Biochemist: A leucine on one of the target's strands lies within reach of both chains of our starting antibody Fv. The target is the Rho-binding antiterminator from Pseudoalteromonas, or possibly one domain of it.

Its sequence: MLSCEQHDYLEVACVYHFELEVTTTDGHSYLGLAKDVRYENKTQCLVLESGSVQNAVSIAQITSLVALTDNPYFQRVDAGF

The starting Fv: VH: QVQLVQSGAEVKKPGSSVKVSCKASGGSISNSAVSWVRQAPGQGLEWMGWIIAKLGMTNYAQKFQGRVIITADESSNTAYMELNSLKSEDTAVYYCAKGLAFRDYKTGKIIAIILLIWGQGTMVTVSS VL: DIVLTQTPLSLPVSLGDQASISCRSSQSLLDSNGDSMLHWYLQKPGQSPKLLIYKASNRLSGVPDRFSGSGSGTDFTLKISRVEAEDLGVYFCSQSGSGLTTTFGAGTKLELK

How should I read the results?

Structural biologist: Every structure and every effect on binding comes from computation, not experiment. H: and L: mark heavy- and light-chain residues, numbered sequentially along each chain, and unprefixed residues, like that leucine, L31, are the target's. Each round mutates the parent, our best design so far.

Biochemist: Is H:K109E in CDR-H3 a help, a hindrance or neither?

Structural biologist: A predicted hindrance. The lysine has no steady target contact, and the variant cannot be placed reliably, so contacts don't explain it. Added negative charge may suit a site bearing E19, E21 and D70 poorly.

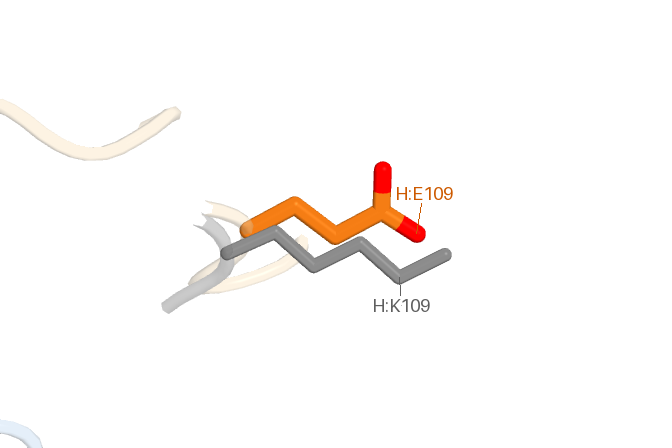
H:K109E has no target residue near enough to draw; in close-ups, old side chains are gray, new ones orange and target residues blue. Dashes in these pictures mark polar contacts in a single prediction; the description keeps to bonds found in a majority of the models.

Biochemist: Will H:R103K, in the same loop, let the binder engage more strongly?

Structural biologist: No, far less strongly, by prediction. The arginine hydrogen-bonds to the L68 backbone and rests against L68 and D70, while the variant finds no dependable pose. Lysine keeps the charge, so arginine's reach and flat guanidinium probably matter.

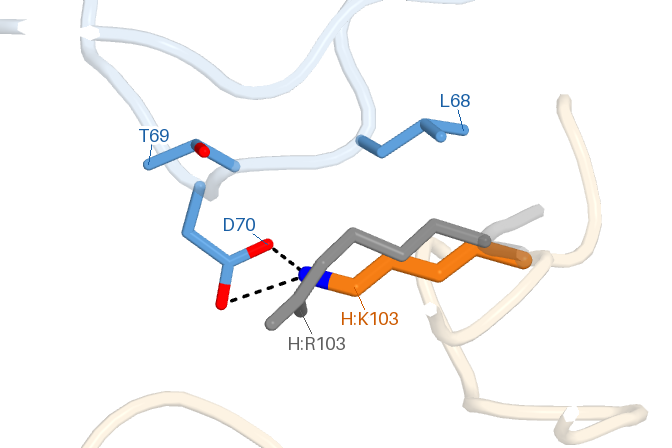
H:R103K beside L68, T69 and D70.

Biochemist: With H:L100P in CDR-H3, L:Y54F in the framework and L:L60Y in CDR-L2, should we gain, keep or lose binding?

Structural biologist: We likely gain, and this becomes the parent. Proline keeps the leucine's contacts with E19 and L68, while H:F102 takes up the one with L31. Without its hydroxyl, L:F54 gives up hydrogen bonds to E21 and S29 and lies across S29, Y30 and L31. Position L:60 moves from L31 to S50.

The pose shifts, too. L:N58 gains a hydrogen bond to the S29 backbone, and L:S61 one to S50. Lost are the H:K98 salt bridge with E19 and the hydrogen bonds from H:V2 to G51 and H:R103 to L68. No single mutation can claim the credit.

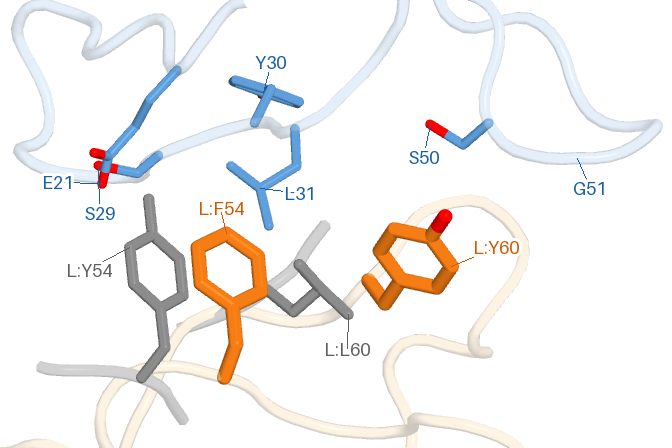
L:Y54F and L:L60Y with E21, S29, Y30, L31, S50 and G51.

Biochemist: How would you describe the impact of L:F54I?

Structural biologist: Strongly negative, most likely. The docking becomes uncertain. I infer that a branched side chain cannot cover the strand from S29 to L31 as a flat ring does.

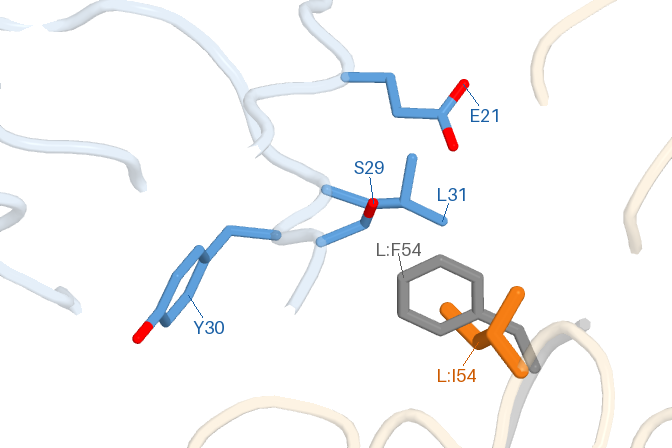
L:F54I, laid onto the parent's pose, with E21, S29, Y30 and L31.

Biochemist: Do H:Y105M in CDR-H3, L:F54Y and L:S61T in CDR-L2 improve complementarity?

Structural biologist: No, predicted binding worsens sharply. In the parent, H:Y105 leans on V66 and R76, and L:S61 hydrogen-bonds to S50 beside V53. The variant has no trustworthy pose. Losing a ring or crowding the serine's position could be responsible, and the starting design does accommodate tyrosine at L:54.

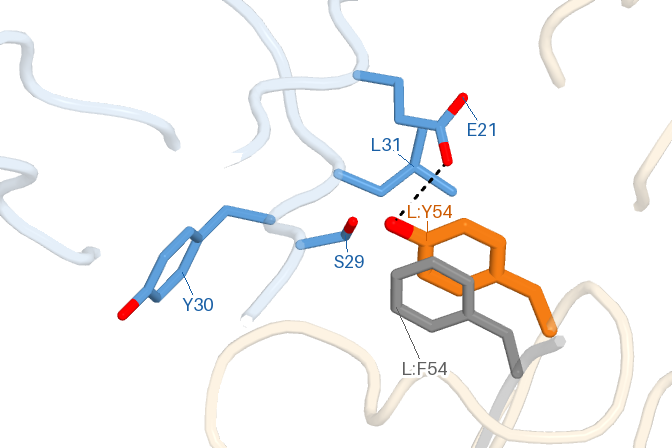
L:F54Y near E21, S29, Y30 and L31.

Biochemist: What is your verdict on H:P100L, H:F102L and H:G108R, all in CDR-H3?

Structural biologist: A large predicted hindrance, with no settled placement. H:P100 meets E19 and L68, H:F102 spans L31 and L68, and H:G108 only grazes Q75. Replacing both a proline and a glycine may reshape the loop, and leucine may span less than the ring does.

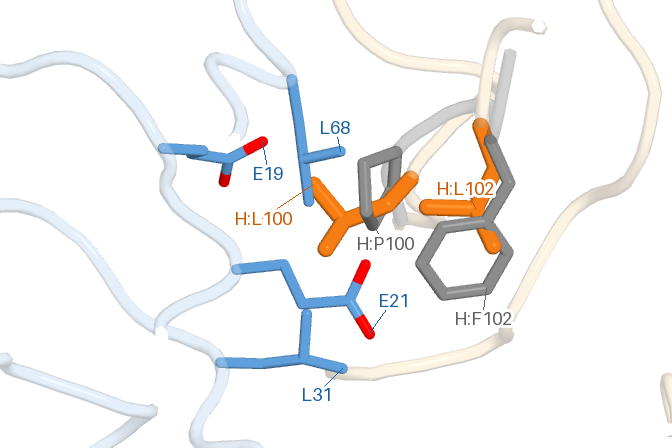
H:P100L and H:F102L with E19, E21, L31 and L68.

Biochemist: Will L:F54L, with L:K55R and L:S61T in CDR-L2, strengthen engagement?

Structural biologist: No, the expected binding is much weaker. These conservative-looking swaps alter the ring over L31, the lysine's salt bridge with E21 and the serine's bond to S50 all at once. With no reliable complex, I cannot apportion blame.

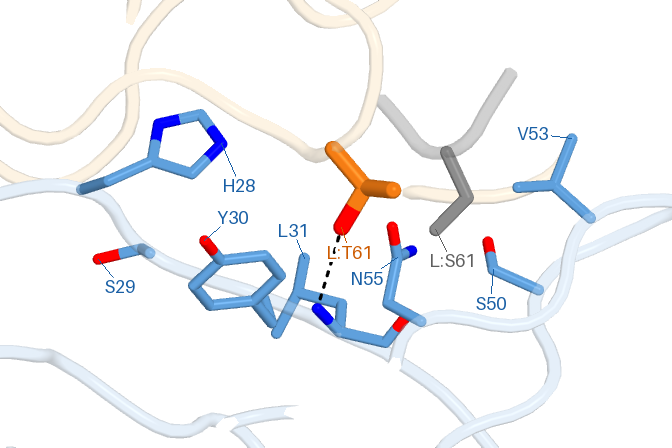
L:S61T among H28, S29, Y30, L31, S50, V53 and N55.

Biochemist: Is a CDR-H3 carrying H:P100L, H:Y105V and H:L116Q expected to keep, gain or lose binding?

Structural biologist: It likely loses a great deal, and its pose is unresolved. Besides removing the proline, this shortens the side chain against V66 and R76 and puts a polar amide where H:L116 meets L31. Either could cost hydrophobic contact.

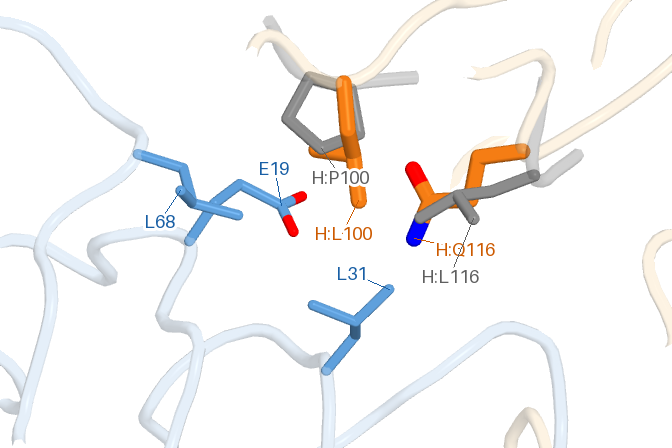
H:P100L and H:L116Q near E19, L31 and L68.

Biochemist: What impact do H:S32D in CDR-H1, H:L116F and L:Y60R have?

Structural biologist: Very negative, most likely, with no credible docking. H:S32 has no steady contact, but aspartate adds acid near an acidic site. Phenylalanine might crowd L31, and arginine removes the ring resting on S50. These remain guesses.

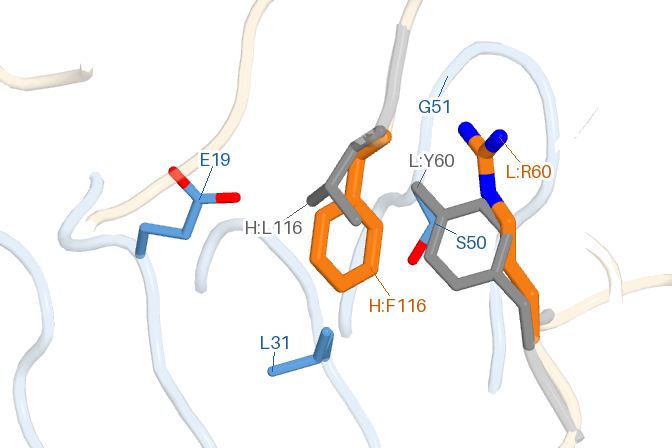
H:L116F and L:Y60R, laid onto the parent's pose, with E19, L31, S50 and G51.

Biochemist: Do H:F102Q, H:Y105Q and L:K55N make a better fit?

Structural biologist: No, modelled binding falls steeply and the pose is uncertain. Amides replace the rings against L31 and L68 and against V66 and R76, as well as the charge paired with E21. That plausibly strips away both hydrophobic and electrostatic support.

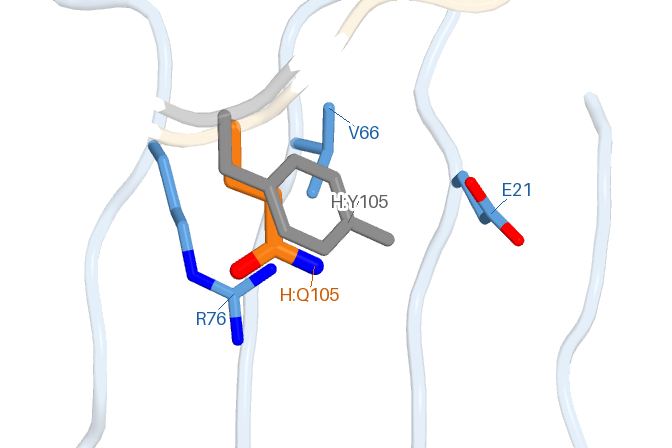
H:Y105Q, laid onto the parent's pose, with E21, V66 and R76.

Biochemist: Does H:I114F in CDR-H3 help or hinder?

Structural biologist: It is predicted to hinder badly. The isoleucine only brushes L31, which hardly explains why the variant cannot be placed. Perhaps a ring disturbs the loop's own packing.

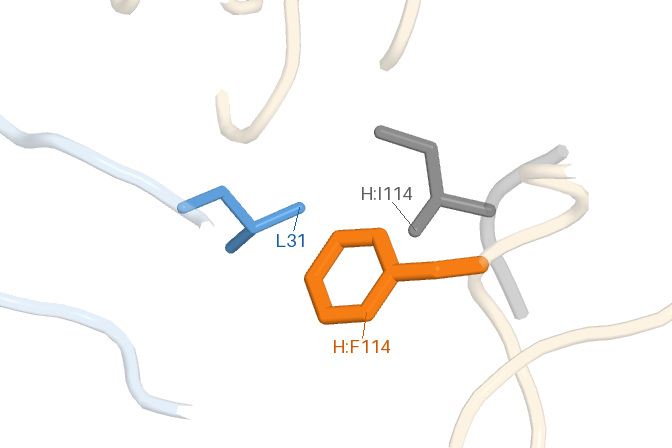
H:I114F beside L31.

Biochemist: Will L:F54M give stronger engagement?

Structural biologist: No, much weaker in the prediction, without a dependable pose. Methionine is hydrophobic and flexible, yet it fares like isoleucine. That suggests the S29 to L31 stretch favors an aromatic face over mere greasiness.

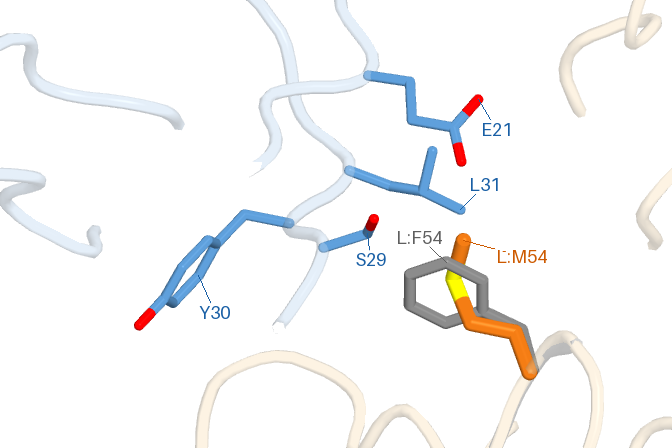
L:F54M, laid onto the parent's pose, with E21, S29, Y30 and L31.

Biochemist: Should H:D104L, H:L116F and H:I117L, all in CDR-H3, gain, keep or lose binding?

Structural biologist: They likely lose much of it, and the docking is unclear. H:D104 just skims Q75, as H:I117 does G51, whereas H:L116 sits firmly against L31. Phenylalanine there is again a suspect, though it is never tested alone.

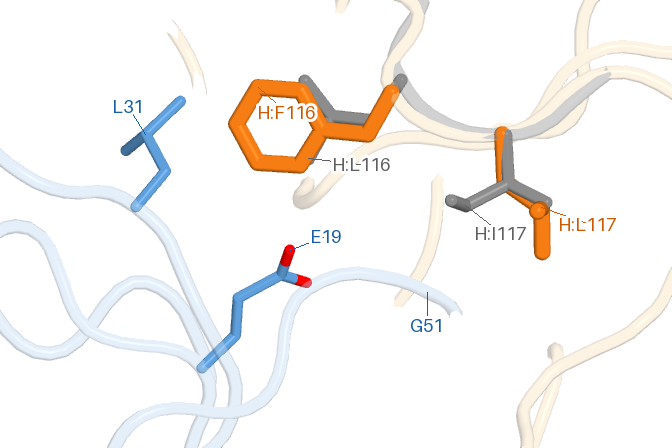
H:L116F and H:I117L, laid onto the parent's pose, with E19, L31 and G51.

Biochemist: How would you describe the impact of H:A101K in CDR-H3?

Structural biologist: Strongly positive, most likely, and it becomes the parent. Alanine scarcely reaches L68, but lysine forms a salt bridge with D70. H:R103 now pairs with D70 too, and H:N31 hydrogen-bonds to its backbone. A long cation in an underused position seems to anchor this target loop.

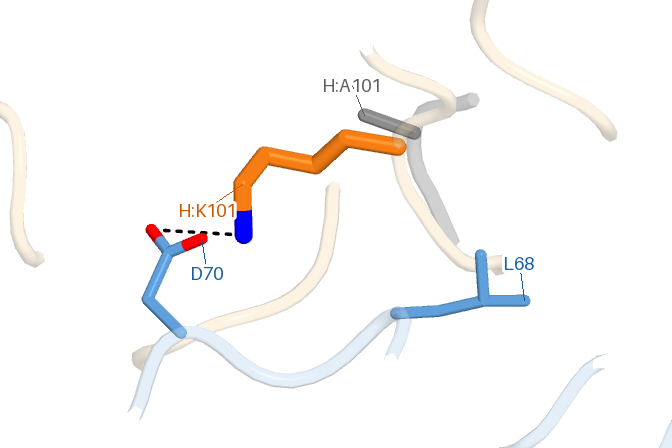
H:A101K with L68 and D70.

Biochemist: Do H:S32N, H:F102W and L:D31N in CDR-L1 improve complementarity?

Structural biologist: Yes, predicted binding improves, and all three carry forward. Asparagine at H:32 hydrogen-bonds to E19, which serine hardly reaches. Tryptophan keeps the L31 and L68 contacts and adds packing and a hydrogen bond with E21, presumably through its indole NH.

Position L:31 has no steady contact before or after. Elsewhere, the H:R103 backbone gains a hydrogen bond to Q75, and L:D35 no longer sits close to the like-charged E21. The mutations' separate shares are unknown.

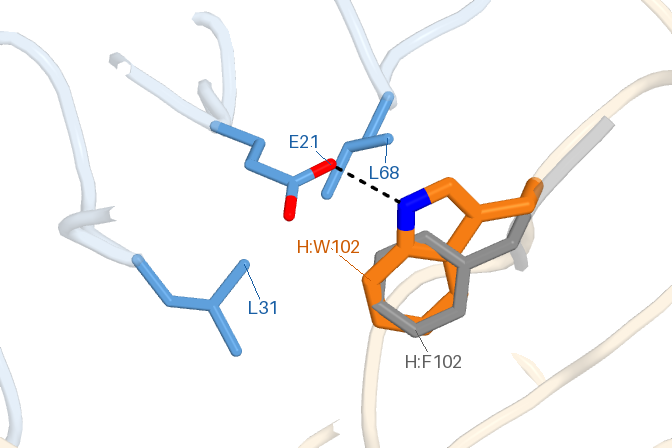
H:F102W with E21, L31 and L68.

Biochemist: And your verdict on H:P100R?

Structural biologist: A major predicted hindrance, with no reliable pose. Proline nestles against E19 and L68. Although E19 is acidic, arginine may be too bulky and polar for a spot where proline and the original leucine both fit.

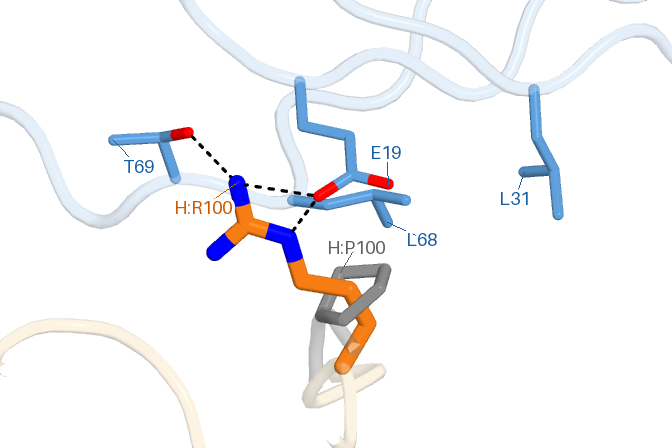
H:P100R among E19, L31, L68 and T69.

Biochemist: Which design comes out best?

Structural biologist: The one carrying H:S32N, H:L100P, H:A101K, H:F102W, L:D31N, L:Y54F and L:L60Y. It is predicted to bind far better than the start, with a confidently modelled interface.

Its sequence: VH: QVQLVQSGAEVKKPGSSVKVSCKASGGSISNNAVSWVRQAPGQGLEWMGWIIAKLGMTNYAQKFQGRVIITADESSNTAYMELNSLKSEDTAVYYCAKGPKWRDYKTGKIIAIILLIWGQGTMVTVSS VL: DIVLTQTPLSLPVSLGDQASISCRSSQSLLNSNGDSMLHWYLQKPGQSPKLLIFKASNRYSGVPDRFSGSGSGTDFTLKISRVEAEDLGVYFCSQSGSGLTTTFGAGTKLELK

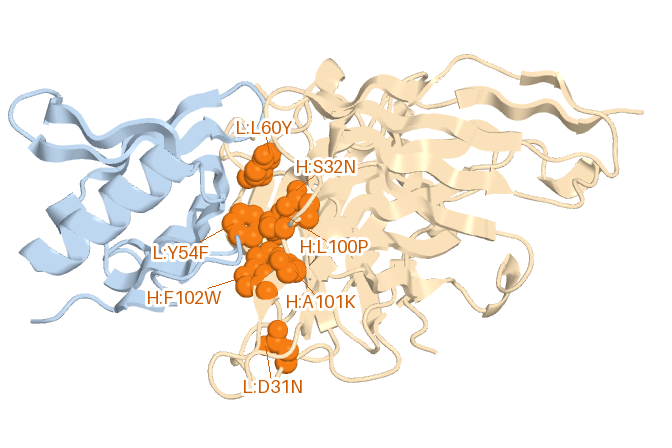
The whole final complex, with the target pale blue, the binder pale orange and side chains that differ from the start as orange spheres.

Biochemist: So what does this target want from a binder?

Structural biologist: The predictions favor hydrophobic cover over L31 and L68, ringed by partners for the acids. That means aromatics at L:54 and H:102, with proline at H:100 and leucine at H:116. D70 takes lysine at H:101, the clearest single gain, and arginine at H:103. E21 takes L:K55 and the tryptophan's hydrogen bond, and E19 a neutral donor at H:32. At the edges, H:Y105 lies against V66 and R76, L:Y60 and the small L:S61 meet S50, and L:N58 bonds to the S29 backbone.

The predictions disfavor non-aromatic side chains at L:54, lysine at H:103, arginine at H:100, phenylalanine at H:114 and glutamate at H:109. Replacing H:Y105, L:K55, L:S61 or H:L116 also fares poorly, though only ever alongside other mutations. Positive charge seems useful where it can reach an acid without displacing an existing fit.